# Mutating a nanobody against a bacterial RidA family protein

The target is a bacterial RidA family protein.

Target sequence: MAQARQVFDNLRQTLAAAGCSFGDVVKVTLFLTDVSDRSRINSVRQEHFGASRPASTLVEVSALAVPGAKVEVEAIAVMPS

Starting nanobody (numbered sequentially along the chain): QVQLQESGGGLVQPGGSLRLSCAASGRTSGNYGMGWFRQAPGKGREFVASIRWISGRTDYTDSVKGRFTISRDNAKNTMYLQMNNLKPEDTATYYCARFDIDGDYVIVRASDHWGQGTQVTVSS

All structures and binding effects described here were predicted by computation, and none was measured in a laboratory.

## Ser111 to Tyr

Changing Ser111 to Tyr in CDR3 was predicted to improve binding. The serine had hydrogen-bonded to the target's Glu72 through both side chain and backbone. Tyrosine kept a side-chain bond, packed against the target's Val66, Ala69 and Glu72, and bonded to its Asn10 through the backbone. The ring probably helped by covering surface that serine could not reach. This mutant became the incumbent, the best design so far.

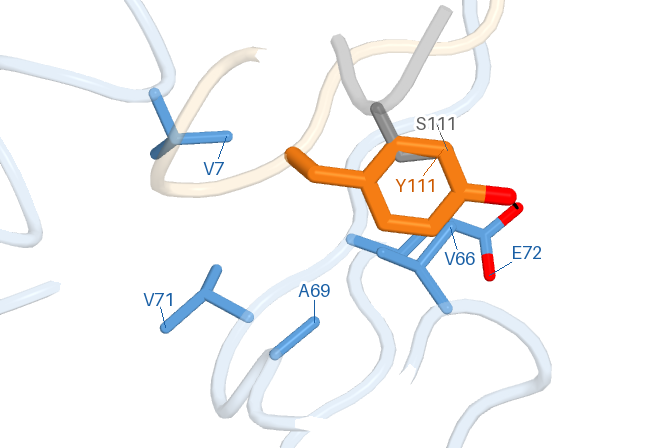
Ser111 to Tyr, with the old side chain gray, the new one orange, and target residues including Val66, Ala69 and Glu72 blue. In every panel, a dashed line is a polar contact in that particular model; a bond that most other predictions lack is treated as absent in the text.

## Ser29 to Phe, Ala97 to Gln, Asp112 to Gln

Ser29 to Phe in CDR1, with Ala97 to Gln and Asp112 to Gln in CDR3, was computed to be favorable. Position 29 made no steady contact, and position 97 only grazed the target's Thr14. The visible change was at 112, where glutamine gave up aspartate's hydrogen bonds to the backbone of the target's Lys70 and Val71, stayed against its Gln3, and formed a backbone bond to its Asn10. No mutation could be credited alone, and all three were carried forward.

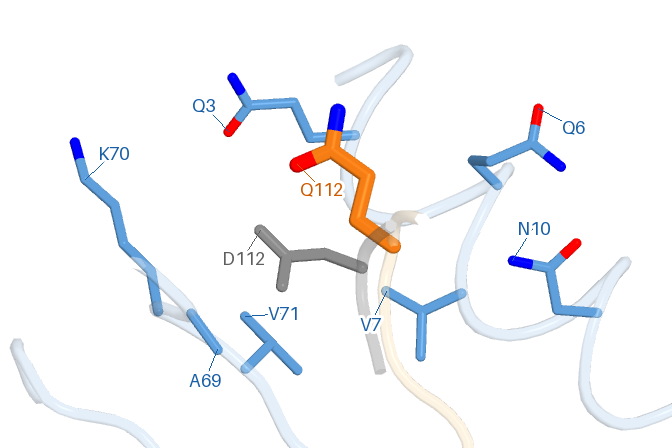
Asp112 to Gln near the target's Gln3, Asn10, Lys70 and Val71.

## Tyr105 to Ser

Replacing Tyr105 with Ser in CDR3 was predicted to be neutral. The ring had rested on the target's Ile76 and Val78, which serine merely brushed, so that packing apparently contributed little. The incumbent kept its tyrosine.

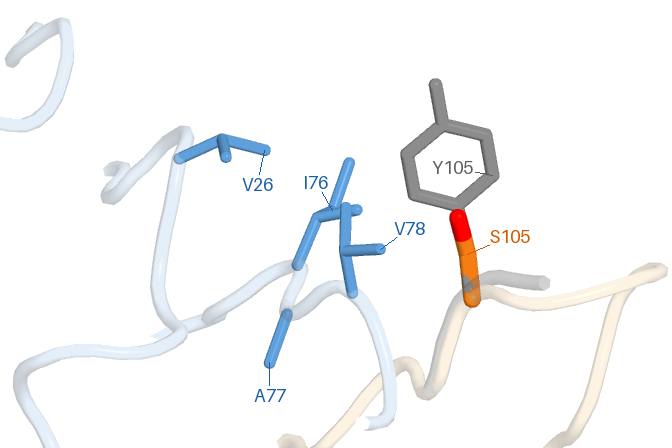
Tyr105 to Ser beside the target's Ile76 and Val78.

## Tyr105 to Met, Ile107 to Tyr, Arg109 to Ile

The CDR3 combination of Tyr105 to Met, Ile107 to Tyr and Arg109 to Ile scored level with the incumbent and was not kept. Met105 made only glancing contact, while Tyr107 packed on the target's Ile76 instead of its Glu74. Ile109 lost arginine's salt bridge to the target's Glu74 but lay against that residue and Glu72. Either the charge pair was dispensable or the new packing offset its loss.

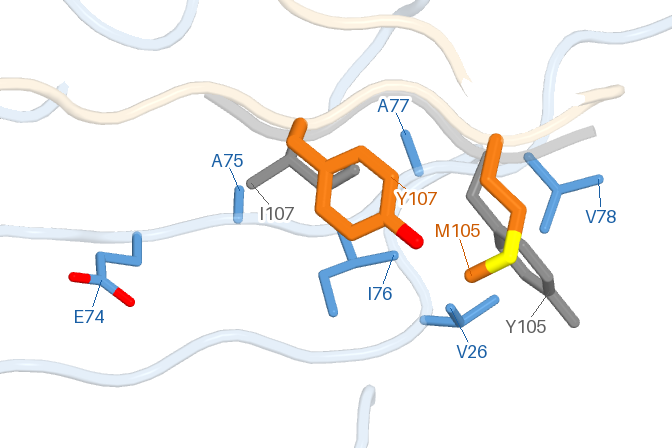
Tyr105 to Met and Ile107 to Tyr along the target's Glu74, Ile76 and Val78.

## Ser55 to Asp, Ile107 to Val, Gln112 to Asp

Together, Ser55 to Asp, Ile107 to Val and Gln112 to Asp were predicted to impair binding. Position 55 in CDR2 stayed clear of the target, and Val107 still packed on the target's Glu74. Asp112 regained its bonds to the target's Lys70 and Val71 and lost the one to Asn10. Extra hydrogen bonds thus brought no overall gain, perhaps because burying a carboxylate is costly, though the other mutations may have contributed.

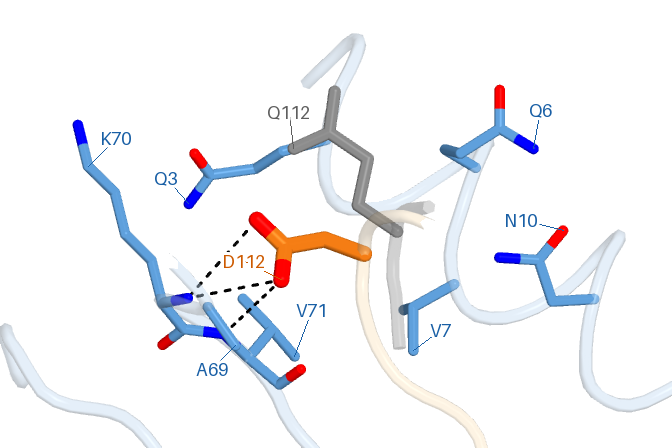
Gln112 to Asp near the target's Gln3, Asn10, Lys70 and Val71.

## Phe99 to Ile, Asp104 to Ser

Pairing Phe99 to Ile with Asp104 to Ser in CDR3 was predicted to diminish binding sharply. Phenylalanine had lain against Ala17 and Ala18 of the target's helix, which isoleucine hardly reached. Ser104 preserved the backbone hydrogen bond to the target's Met79. The missing ring was the likelier cause, since small alanines leave an exposed patch that a broad side chain can cover.

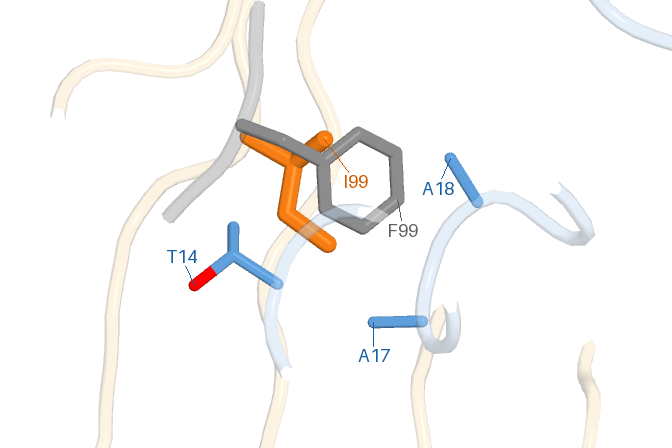
Phe99 to Ile facing the target's Thr14, Ala17 and Ala18.

## Tyr111 to Ala

Trimming Tyr111 to Ala was computed to be unfavorable. Alanine retained the backbone bond to the target's Asn10 and some contact with its Glu72, but lost the hydrogen bond to Glu72 and the packing on Val66. As with serine, a small residue here seemed to leave useful surface uncovered.

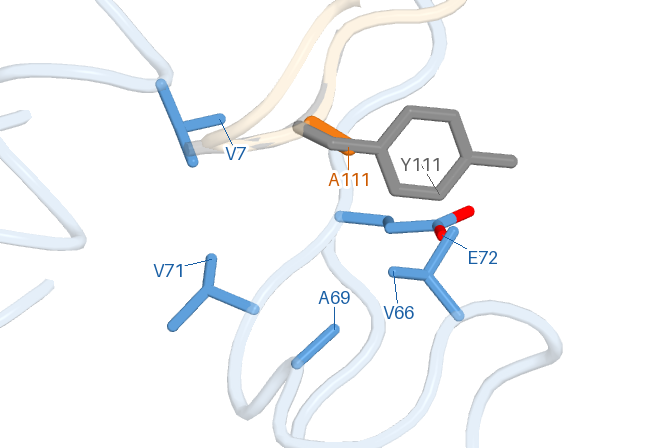
Tyr111 to Ala near the target's Val66 and Glu72.

## Asn31 to Val, Ser55 to Gly

A mutant with Asn31 to Val in CDR1 and Ser55 to Gly in CDR2 scored above the incumbent. Neither position touched the target steadily before or after, so the contacts did not explain the gain. An effect on loop shape was possible. Both mutations were carried forward.

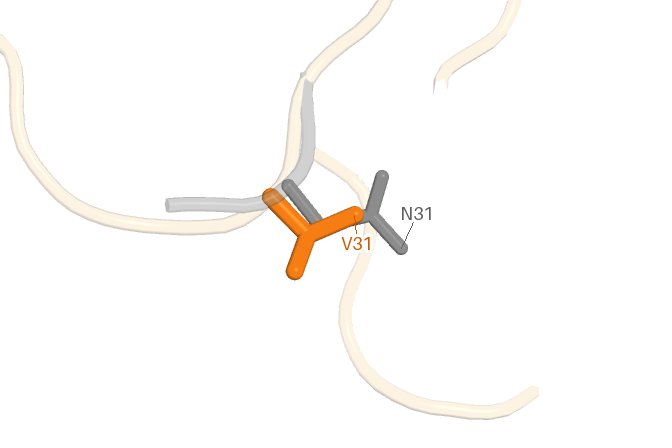
Asn31 to Val, with no target residue close enough to be drawn.

## Asp104 to Leu, His113 to Leu

Asp104 to Leu plus His113 to Leu, both in CDR3, was predicted to be deleterious. Leu104 kept the backbone bond to the target's Met79 without adding packing. Histidine had only skimmed the target's Asn10, whereas Leu113 settled on its Gly68. The binder's neighboring Gln112 also left Asn10 for the target's Gly68, Ala69 and Lys70, a rearrangement that may have accounted for the loss.

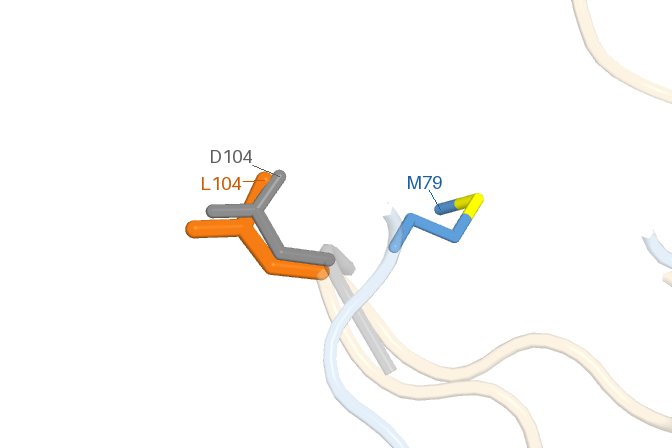
Asp104 to Leu beside the target's Met79.

## Arg98 to Gln, Gly103 to Leu, Val106 to Ile

Combining Arg98 to Gln, Gly103 to Leu and Val106 to Ile in CDR3 was computed to be strongly unfavorable. No reliable bound structure emerged, leaving only the old contacts to interpret. Arg98 and Gly103 had been marginal to the interface, but Val106 had nestled among the target's Ala18, Cys20 and Met79 while pairing backbones with its Ala77. Isoleucine may have crowded that site, or the loop may have needed glycine's flexibility.

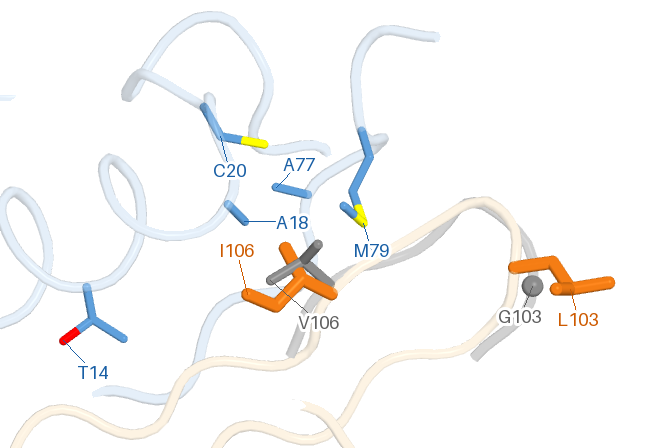
Val106 to Ile and Gly103 to Leu near the target's Ala18, Cys20, Ala77 and Met79.

## Arg52 to Leu, Phe99 to Tyr, Arg109 to Tyr

With Arg52 to Leu, Phe99 to Tyr and Arg109 to Tyr, the mutant scored far below the incumbent. Position 52 in CDR2 went from faint contact to nothing steady, and Tyr99 still covered the target's Ala17 and Ala18. Tyr109 traded the salt bridge to the target's Glu74 for a hydrogen bond. These modest contact changes did not explain so large a drop.

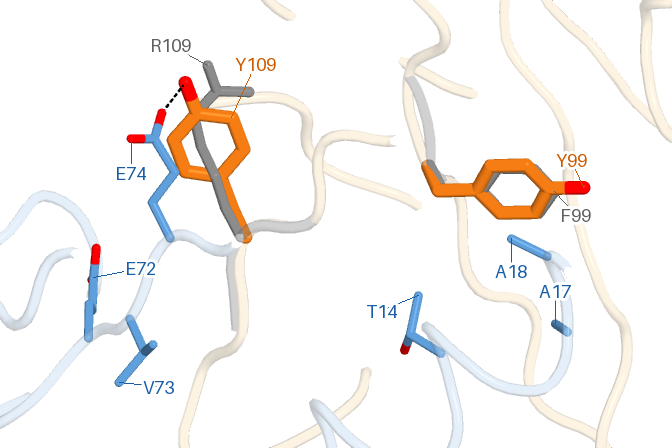
Phe99 to Tyr and Arg109 to Tyr with the target's Ala17, Ala18 and Glu74.

## Phe99 to Leu, Asp104 to Thr

Phe99 to Leu alongside Asp104 to Thr was predicted to impair binding severely, and the complex could not be modelled with confidence. Leucine, like isoleucine, may have been a poor substitute for a flat ring over the target's Ala17 and Ala18, although Thr104 could not be excluded as a cause.

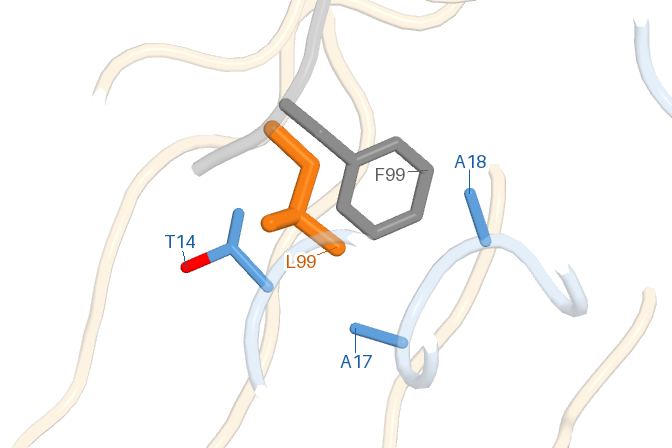
Phe99 to Leu by the target's Thr14, Ala17 and Ala18.

## Ala110 to Gly

On its own, Ala110 to Gly in CDR3 was predicted to be highly deleterious. Glycine kept the backbone pairing with the target's Val73 and added backbone bonds to its Asn10 and Glu72, but alanine's packing on Asn10 and Leu11 disappeared. Removing that methyl group probably left a cavity and loosened the paired segment.

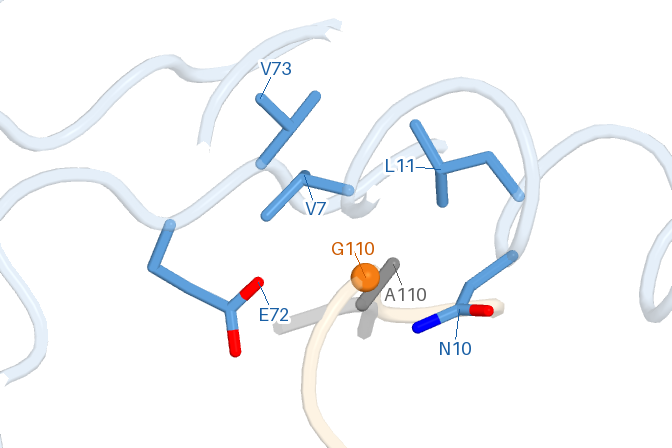
Ala110 to Gly among the target's Asn10, Leu11, Glu72 and Val73.

## Arg52 to Tyr, Val108 to Asp, Ala110 to Leu

The mutant carrying Arg52 to Tyr, Val108 to Asp and Ala110 to Leu scored far below the incumbent. Its position on the target was uncertain. Val108 in CDR3 had packed on the target's Leu11, Thr14 and Leu15 and paired with the backbone of its Ala75. A charge in that largely nonpolar site was a plausible culprit, as was the extra bulk at 110.

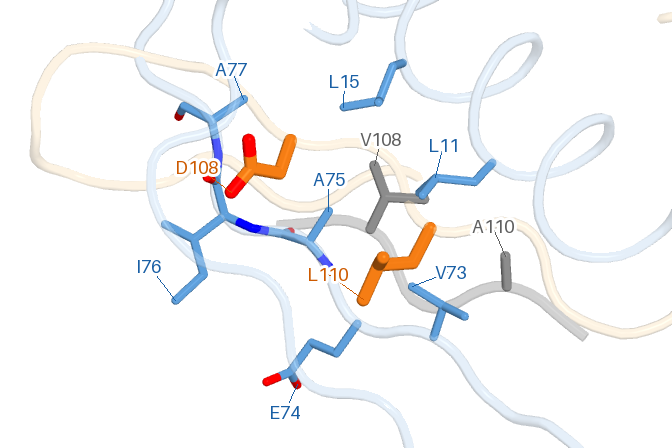
Ala110 to Leu and Val108 to Asp, overlaid on the earlier design's pose, near the target's Leu11, Leu15, Val73 and Ala75.

## Arg52 to Tyr, Phe99 to Ser, Ile107 to Tyr

Arg52 to Tyr, Phe99 to Ser and Ile107 to Tyr were jointly predicted to diminish binding greatly, again without a trustworthy pose. Tyr107 had appeared in a neutral mutant, so suspicion fell on the other two. Serine in particular would have offered little cover for the target's Ala17 and Ala18.

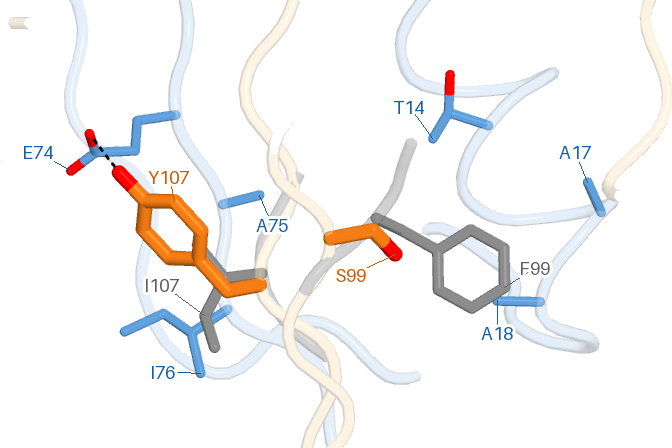
Ile107 to Tyr and Phe99 to Ser with the target's Ala17, Ala18, Glu74 and Ile76.

## Asp104 to Ser

Tested alone, Asp104 to Ser was predicted to be neutral and was not adopted. The bond to the target's Met79 ran through the backbone and survived. This pointed to Phe99 to Ile as the source of the large loss when the two were combined.

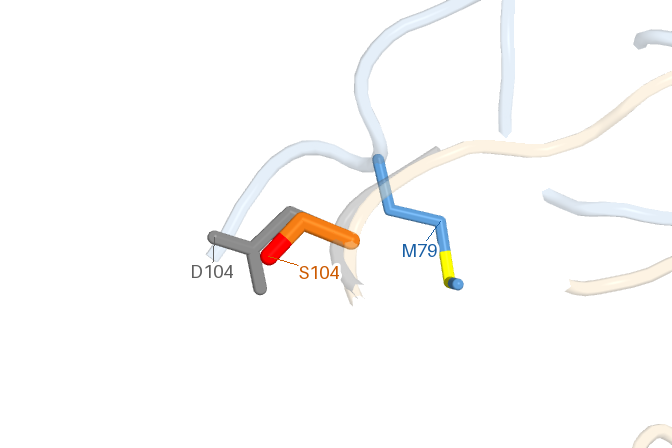
Asp104 to Ser next to the target's Met79.

## Ile101 to Leu

Swapping Ile101 for Leu in CDR3 scored about the same as the incumbent, which stayed in place. Leucine packed on the target's Met79, which isoleucine had only grazed, but the closer contact brought no evident benefit.

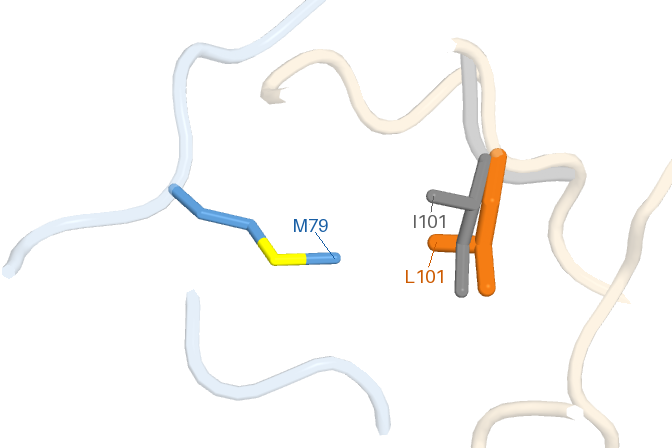
Ile101 to Leu near the target's Met79.

## Phe99 to Tyr, Ala110 to Leu, Tyr111 to Lys

The set of Phe99 to Tyr, Ala110 to Leu and Tyr111 to Lys was computed to be very unfavorable. Tyr99 touched the target's Ala18 but no longer its Ala17, and Lys111 formed a salt bridge with its Glu72. Leu110 kept alanine's contacts, yet the binder's Ile107 and Val108 lost packing on the target's Glu74 and Leu15, respectively. The larger residue at 110 may have pried the loop away, though it was never tested alone.

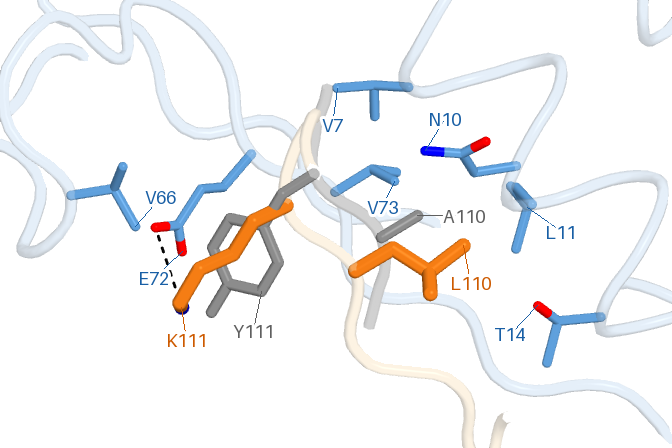
Ala110 to Leu and Tyr111 to Lys near the target's Asn10, Leu11, Val66 and Glu72.

## Tyr111 to Thr, Gln112 to Asp

Tyr111 to Thr with Gln112 to Asp was predicted to impair binding. Threonine still packed on the target's Val66 and Glu72 but made no hydrogen bond to the latter. Asp112 again bonded to the target's Lys70 and Val71 rather than its Asn10. Both changes echoed earlier losses, and their shares could not be separated.

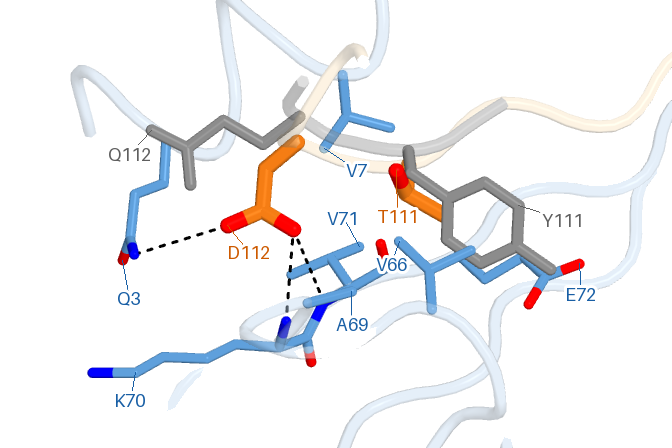
Gln112 to Asp and Tyr111 to Thr near the target's Gln3, Val66, Lys70, Val71 and Glu72.

## The final design and what the target wants

The best design carried Ser29 to Phe, Asn31 to Val, Ser55 to Gly, Ala97 to Gln, Ser111 to Tyr and Asp112 to Gln. It scored far above the starting nanobody, with a confidently predicted interface.

Final sequence: QVQLQESGGGLVQPGGSLRLSCAASGRTFGVYGMGWFRQAPGKGREFVASIRWIGGRTDYTDSVKGRFTISRDNAKNTMYLQMNNLKPEDTATYYCQRFDIDGDYVIVRAYQHWGQGTQVTVSS

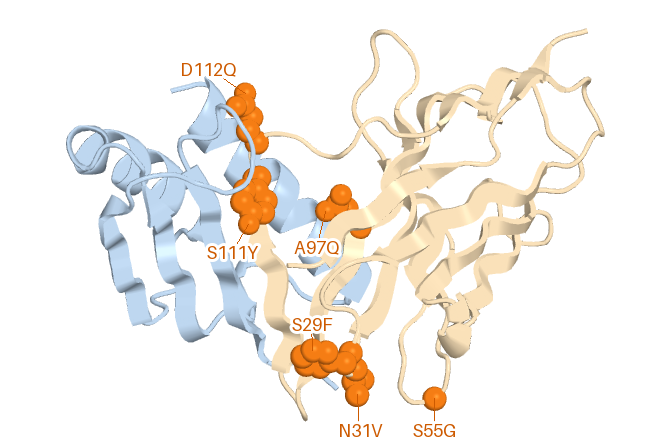
The final complex, with the target pale blue, the binder pale orange and the side chains that differ from the start as orange spheres.

The predictions favor a CDR3 that runs along the target's strand, pairing the backbones of binder residues 104, 106, 108 and 110 with the target's Met79, Ala77, Ala75 and Val73. The side chains facing the target's helix should be compact and nonpolar: Ala at 110, on the most direct evidence, and probably Val at 106 and 108. The binder's Phe99 should cover the target's Ala17 and Ala18, with framework residues Phe37 and Phe47 also resting on Ala17. Tyr is favored at 111, where it both packs and hydrogen-bonds to the target's Glu72, and Gln appears preferable to Asp at 112.

Binder positions 101, 104, 105, 107 and 109 tolerated at least one substitution each, with no predicted gain. The predictions argue against glycine at 110 and small residues at 111. On less direct evidence, they also disfavor replacing Phe99, adding bulk at 110 and putting a charge at 108.